A glutamate on a loop, two residues past an arginine at the end of a helix, is the landmark of this site. It belongs to the target, an HTH gntR-type domain-containing protein from Paenibacillus, and the binder is a 119-residue nanobody. All structures and effects described here are computed predictions, unverified by experiment.

Target sequence: MQLNFNSPIPIYMQMVDEVKKALARGELAPGDKIPSHKEQAQISKVNPNTVQKAYQEMEREGLTETLRGQGTFIKNDPTMLIQIRSEMAQAAVRQFIDEMQGLGMVPDEMERMLHEGLHPKGKKGGNNRDET

Starting nanobody: QVKLEESGGGLVQAGRSLRLSCAASEHDKYITRMGWFRQAPGKERESVAVIRNNGGITSYADSVKGRFTISRDNAKKTLYLQMNSLKPEDTAVYYCAARLLLGRTYDSWGQGTQVTVSS

A model of the two together, with the target as the first chain:
Amino acid sequence: MQLNFNSPIPIYMQMVDEVKKALARGELAPGDKIPSHKEQAQISKVNPNTVQKAYQEMEREGLTETLRGQGTFIKNDPTMLIQIRSEMAQAAVRQFIDEMQGLGMVPDEMERMLHEGLHPKGKKGGNNRDET
Amino acid sequence: QVKLEESGGGLVQAGRSLRLSCAASEHDKYITRMGWFRQAPGKERESVAVIRNNGGITSYADSVKGRFTISRDNAKKTLYLQMNSLKPEDTAVYYCAARLLLGRTYDSWGQGTQVTVSS
């Protein structure tokens, strides 16, 4: 996790964003148990009060739930995960468009590049599960 | 926080195989990624293979694809690297590393195990 202590974005919000990114990447799954806020403060080396605020915010957003005597879990809610993945995908598309516009490409060229990338001659249909 | 211990390194002839093991202890239930890294003399440490917590997503360096296989036995809390068709270029110190949820990238490292591939 990369935290930016010089950012105007509060550390607790950066932590919430990193949990969402972990979900989008498949590093966390709906229903997974996560550390207590106290344990997480030790793992992340962040002030415990800041971590507690991050956990409160995740629960308010419906990202997590706390089960008495069992701990804190990623909420098993397919709508939440779909929305997070959609947001991450849209961000990637915007970055692609910005970079290609910087190269002077027009939309038809971008569509052609995406089609070729999804259907390369030396590969079977877009399997990229062997990445990082 | 997470203690990692590598084993299985040694001297081996080119074309042969080795299997590296990495045992994880304490706090391993929050591991989100594990990986194998290597450092050859005079070179920077490089990622070799990475496996995500769900065990279904793996990633490999181009130089080892098709020869190396990363796997994890969750019951034994052990990470493996099967290295087939070894080449002299695979000679390096191999490190096991782990990342916990919201930890730094790879902040838990083993001490390393030497792999030497003779021609």

Residues are numbered sequentially along each chain, not by an antibody scheme. At the start, the binder's CDR1 and CDR2 meet the target around that glutamate, E27, while CDR3 sets leucines against the target's helices and neighboring loops. Each step edits the best design so far, called the parent.

## Step 1: S59G and L102F

Following S59G and L102F, the complex shows greatly impaired predicted binding. In the parent, CDR2 residue S59 hydrogen-bonds to the backbone of target D130 and touches target E131. CDR3 residue L102 nestles among target M1, E18, V19 and Q40, with its backbone bonded to target S44. The variant cannot be placed reliably on the target. A rigid ring may fit poorly where leucine sits, but glycine also removes a hydroxyl, and the two effects cannot be separated. The parent stays.

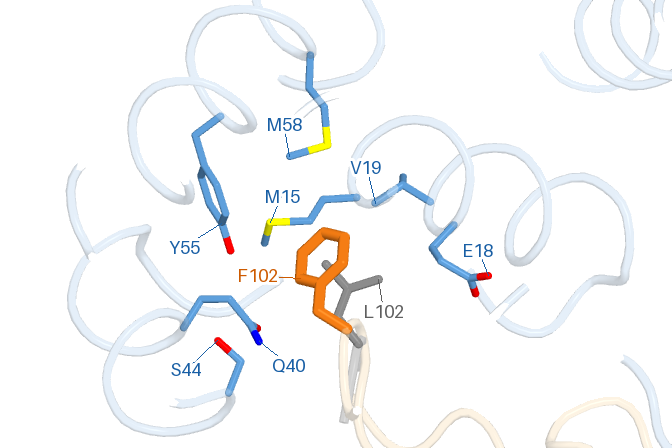
L102F, with the old side chain in gray, the new one in orange and target residues, including M15, E18, V19 and Q40, in blue. Each close-up shows one of several predicted models, with close polar atoms joined by dashes; the text counts only contacts that most of the models share.

## Step 2: R33S

What is modeled here is R33S, and it appears to leave binding about the same. In CDR1, R33 forms a salt bridge with target E27 but also lies near the like charge of target R25. Serine makes no lasting contact, the pose shifts, and binder L102 reaches target M15. Losing an attraction and a repulsion together may roughly cancel. The edit is not kept.

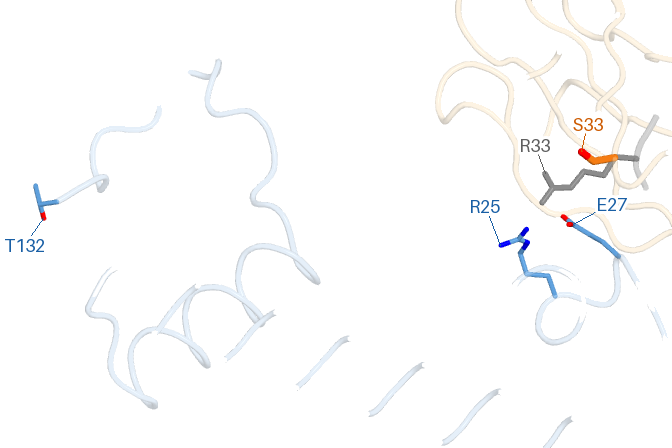
R33S with target R25, E27 and T132.

## Step 3: T58P

The predicted effect of T58P on binding, judged against the parent, is neutral. Neither threonine nor proline at this CDR2 position holds a contact with the target, and the stiffer backbone seems to be tolerated. The parent stays.

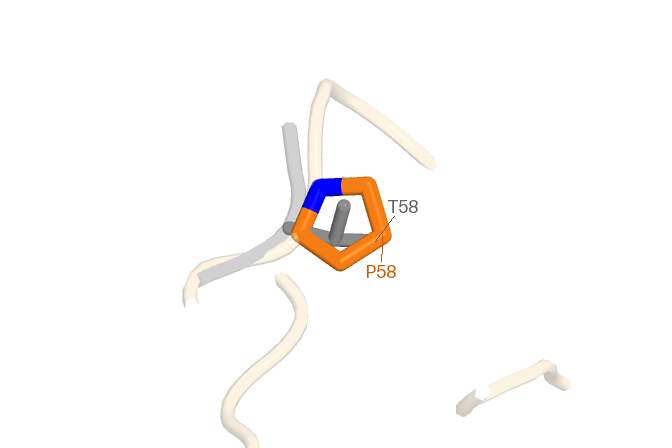
T58P, with the old binder laid onto the new pose and no target residue close enough to draw.

## Step 4: R33A and I57R

Following R33A and I57R, predicted binding is essentially unchanged. Alanine gives up the salt bridge to target E27, as serine did. In CDR2, I57 only grazes target R25, whereas the longer arginine rests against target R129, and binder N54 now touches target G26. These new contacts bring no net gain, and neither edit is kept.

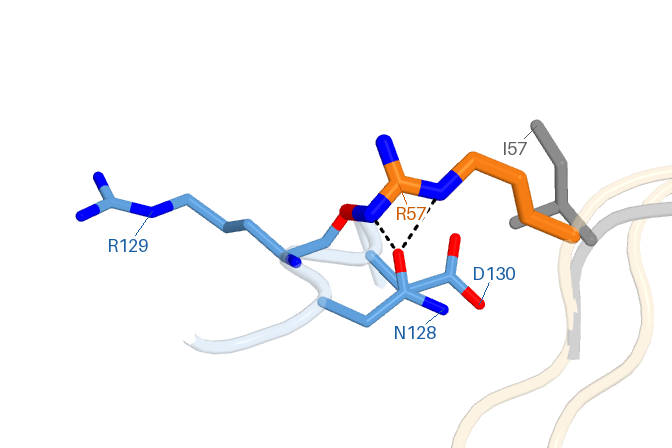
I57R with target N128, R129 and D130, the old binder laid onto the new pose.

## Step 5: I57W and L102V

Modeled together, I57W and L102V appear to impair binding severely. No dependable pose emerges. Tryptophan adds bulk where isoleucine had only a glancing contact with target R25. Valine is shorter than leucine and branches closer to the backbone, so it may fall short of target V19 and its neighbors. Either edit could be responsible, and the parent stays.

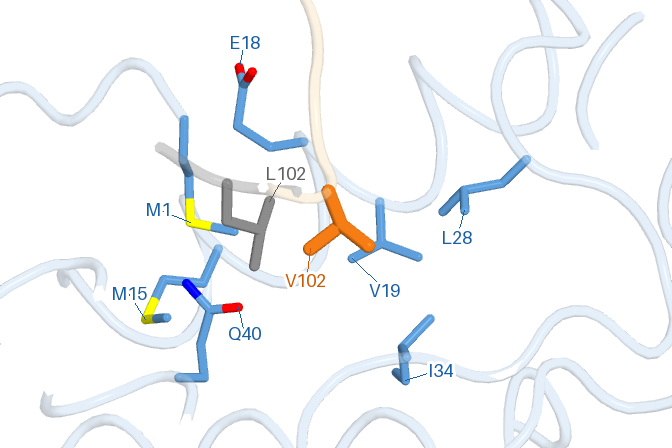
L102V with target residues including M1, M15, E18, V19 and Q40.

## Step 6: T32V and G55S

The predicted effect of T32V and G55S on binding is an improvement. In CDR1, valine lies against target E27 as threonine did, with a methyl in place of the hydroxyl. In CDR2, G55 had no stable contact, but serine settles against target G26 and hydrogen-bonds to its backbone through both main chain and side chain. Binder N54 gains bonds to target D32 and the backbone of target E27, and binder L102 reaches target M15.

Closer pairing of CDR2 with the target loop is a plausible cause, though neither edit is tested alone. Both pass into the new parent.

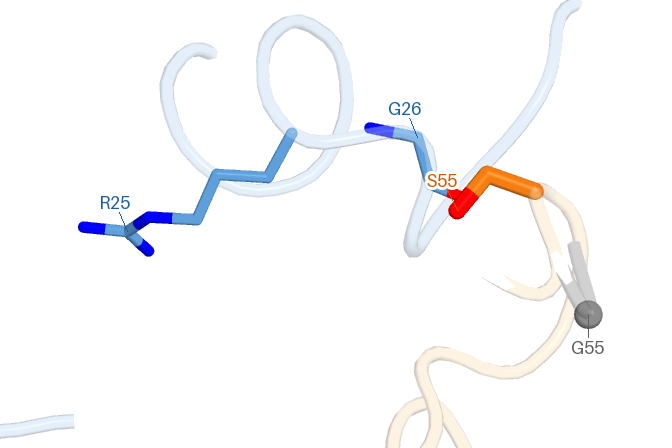
G55S with target R25 and G26, the old binder laid onto the new pose.

## Step 7: N54A

Following N54A, the complex shows improved predicted binding. The asparagine's hydrogen bonds to target E27 and D32 are lost. Alanine instead fits against target E27, L28 and A29 and makes a backbone-to-backbone bond with target G26. Binder R52 trades its salt bridge to target E27, and its closeness to the charge of target R25, for a bond to the R25 backbone. Binder Y30 also picks up target K33.

A small nonpolar side chain probably lets the loops sit closer, which may be worth more than polar bonds that compete with water. N54A is carried forward.

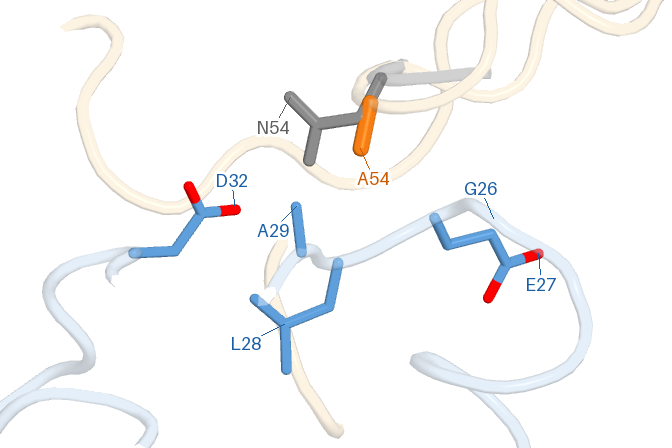
N54A with target G26, E27, L28, A29 and D32.

## Step 8: L101N

The edit modeled here is L101N, and it appears to weaken binding drastically. In CDR3, L101 lies against target L28 and I34, with its backbone bonded to target Q40. With asparagine, the model finds no convincing arrangement of the complex. The two side chains are similar in size, so the likely problem is a polar amide facing a hydrophobic patch. The parent stays.

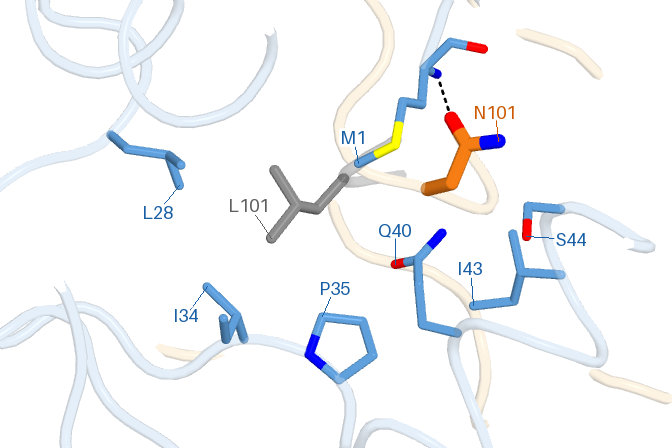
L101N with target residues including L28, I34, P35 and Q40.

## Step 9: Y30R and L102Y

Judged against the parent, the predicted effect of Y30R and L102Y is a large reduction in binding. In CDR1, Y30 covers target K33, I34 and P35 and hydrogen-bonds to target E39. Arginine would replace that ring with a positive charge near the target's lysine, while tyrosine may crowd the space that L102 fills. The variant has no reliable pose, so both explanations are conjecture. Neither edit is kept.

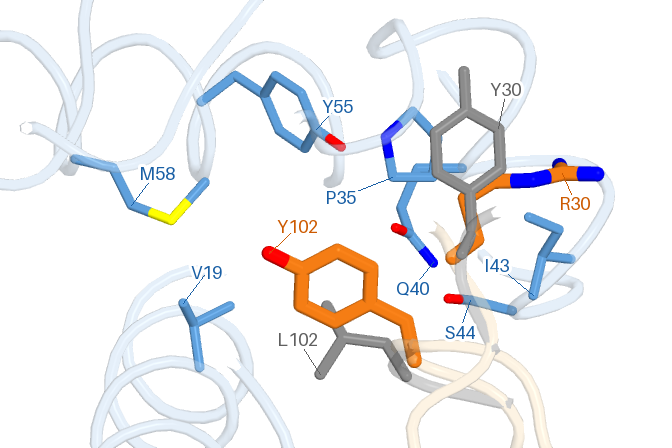
L102Y and Y30R with target residues including V19, P35 and Q40, the variant laid onto the earlier design's pose.

## Step 10: R33A and R99L

Following R33A and R99L, the complex shows impaired predicted binding. Alanine again loses the salt bridge to target E27. In CDR3, R99 only brushes target M1, E131 and T132, and leucine keeps no contact there. Binder A54 also slips off target E27. Since shortening R33 was tolerated in an earlier parent, R99L or the loss of both positive charges near an acidic partner is the likelier cause. The parent stays.

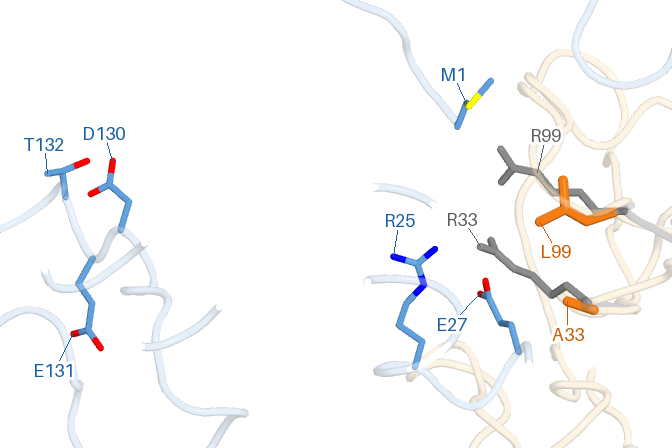
R33A and R99L with target residues including M1, R25, E27 and E131.

## Step 11: L100Q and G103A

What is modeled in this case is the CDR3 pair L100Q and G103A, and it appears to enhance binding. Glutamine leans on target I43 as leucine did, and alanine keeps glycine's backbone bond to target M1. The new contacts come from binder R104, which pairs backbone to backbone with target M1 and bonds to the backbones of target S44 and K45.

Alanine may stiffen the loop in a shape that presents R104, and glutamine may suit a partly exposed position, but their shares are unknown. Both edits join the parent.

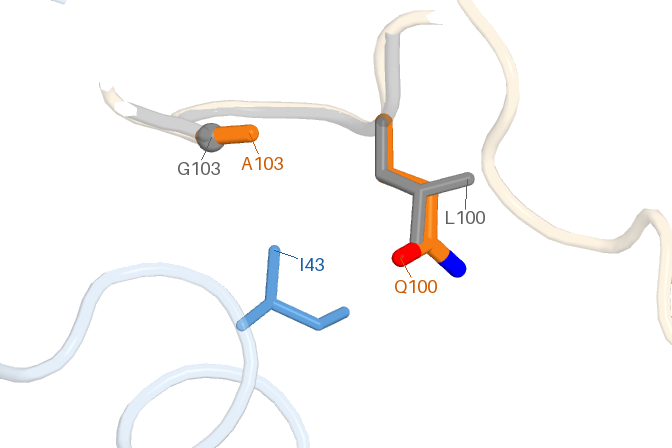
G103A and L100Q with target I43.

## Step 12: R52Y and L102Y

The predicted effect of R52Y and L102Y on binding is a steep reduction. In the parent, CDR2 residue R52 lies along target R25 and E27 and bonds to the R25 backbone, while L102 is enclosed by target M1, M15, E18, V19 and Q40. With tyrosine at both positions, no trustworthy pose is found. Replacing L102 again accompanies a large loss, though again alongside another edit. The parent stays.

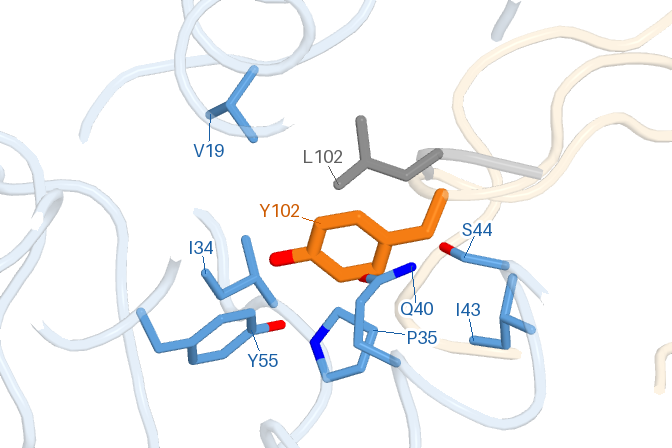
L102Y with target residues including V19, Q40 and S44, the variant laid onto the earlier design's pose.

## Step 13: R52Y

Following R52Y alone, predicted binding is about the same. Tyrosine still lies against target R25 and E27, although the bond to the R25 backbone disappears and binder A54 loses touch with target E27. Those contacts seem dispensable, and the result points to L102Y as the main cause of the loss in step 12. The edit is not kept.

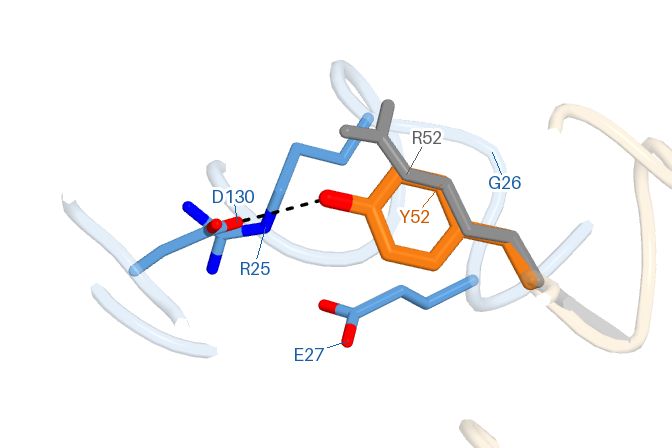
R52Y with target R25, G26, E27 and D130.

## Step 14: Y30N and R52K

When Y30N and R52K are modeled, binding appears sharply impaired. Lysine preserves arginine's contacts, including the bond to the backbone of target R25, and adds target G26. Asparagine retains only target P35, losing K33, I34 and the hydrogen bond to E39. Because position 52 has tolerated a larger change, the missing tyrosine ring and hydroxyl are the more probable cause. The parent stays.

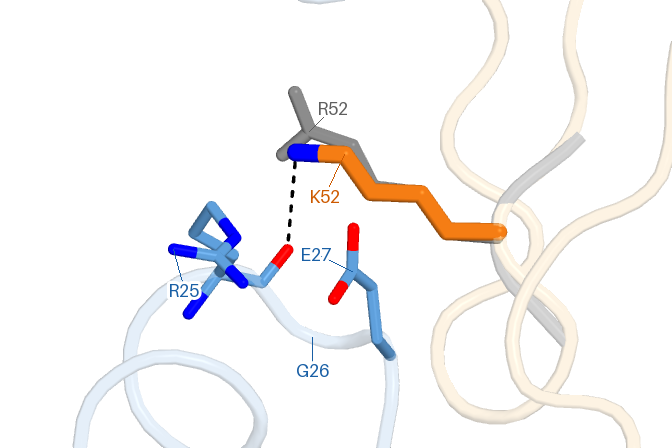
R52K with target R25, G26 and E27.

## Step 15: R33A and R52A

Against the parent, the predicted effect of R33A and R52A on binding is neutral. A33 just grazes target E27, A52 touches E27 but leaves target R25, and binder A54 loses its E27 contact. Binder R99 takes over the salt bridge to target E27, along with the nearby like charge of R25. This substitution may explain why removing R33 and R99 together was costly in step 10. Neither edit is kept.

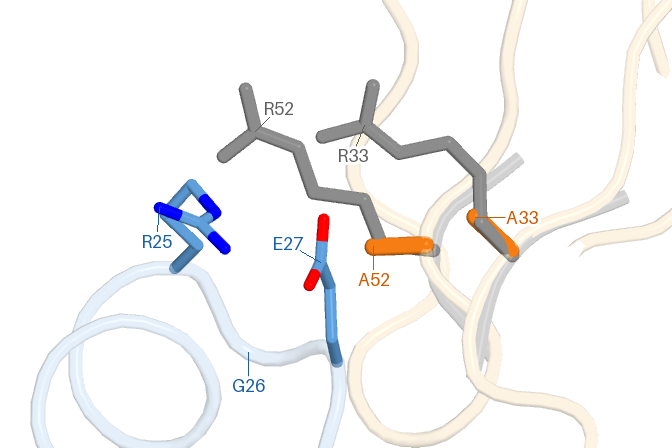
R52A and R33A with target R25, G26 and E27.

## Step 16: R33W

Following R33W, the complex shows much weaker predicted binding. Tryptophan holds no contact with the target. Binder R52 takes up the salt bridge to target E27, near R25, and binder R104 touches target L3. However, binder Y30 loses its bond to target E39, and binder A54 loses both target L28 and its backbone bond to G26. Small residues can be tolerated at position 33, so the bulky ring probably disturbs the neighboring contacts. The parent stays.

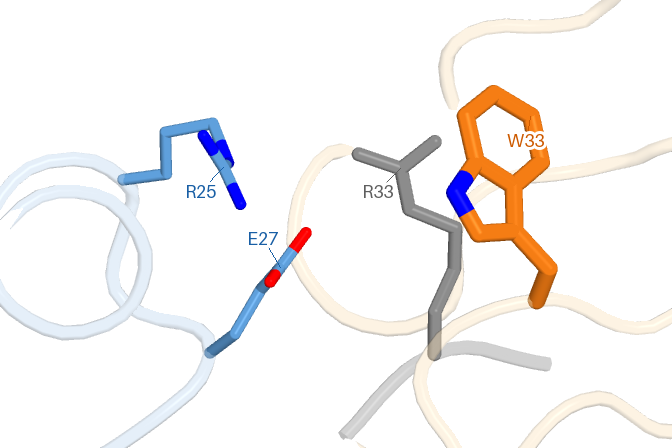
R33W with target R25 and E27.

## The best design

The best design comes from step 11 and carries T32V, N54A, G55S, L100Q and G103A. It is predicted to bind far better than the starting nanobody, with a confidently modeled interface.

Final nanobody: QVKLEESGGGLVQAGRSLRLSCAASEHDKYIVRMGWFRQAPGKERESVAVIRNASGITSYADSVKGRFTISRDNAKKTLYLQMNSLKPEDTAVYYCAARQLLARTYDSWGQGTQVTVSS

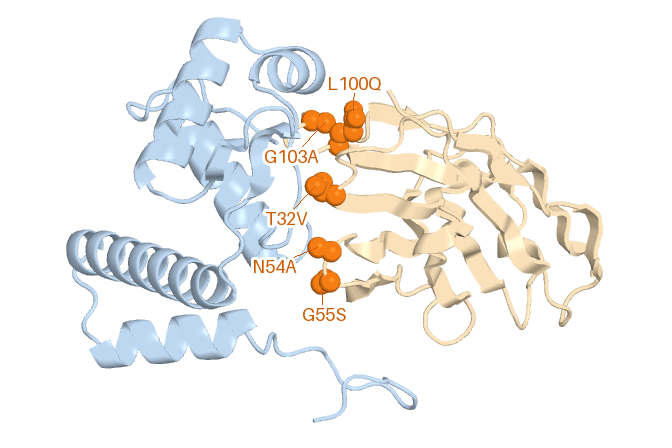
The whole final complex, with the target in pale blue, the binder in pale orange and side chains that differ from the start as orange spheres.

## What this target wants

The predictions favor a hydrophobic anchor in CDR3, with binder L101 against target L28 and I34, and binder L102 among target M1, M15, E18, V19 and Q40. Asparagine at 101 is strongly disfavored. So is every variant with phenylalanine, tyrosine or valine at 102, although each carries a second edit. In CDR1, Y30 is best retained for its ring over target K33 to P35 and its bond to E39, with the same caveat.

Along the target's G26 to A29 loop, the models prefer small side chains and backbone pairing: alanine at binder 54 and serine at 55, the latter introduced with valine at 32. They also favor Q100 and A103 as a pair, with binder R104 engaging the target backbone at M1, S44 and K45.

Binder positions 52 and 58 look permissive, and the salt bridge to target E27 need not come from R33. The predictions argue against a bulky ring at 33 and against removing the arginines at 33 and 99 together.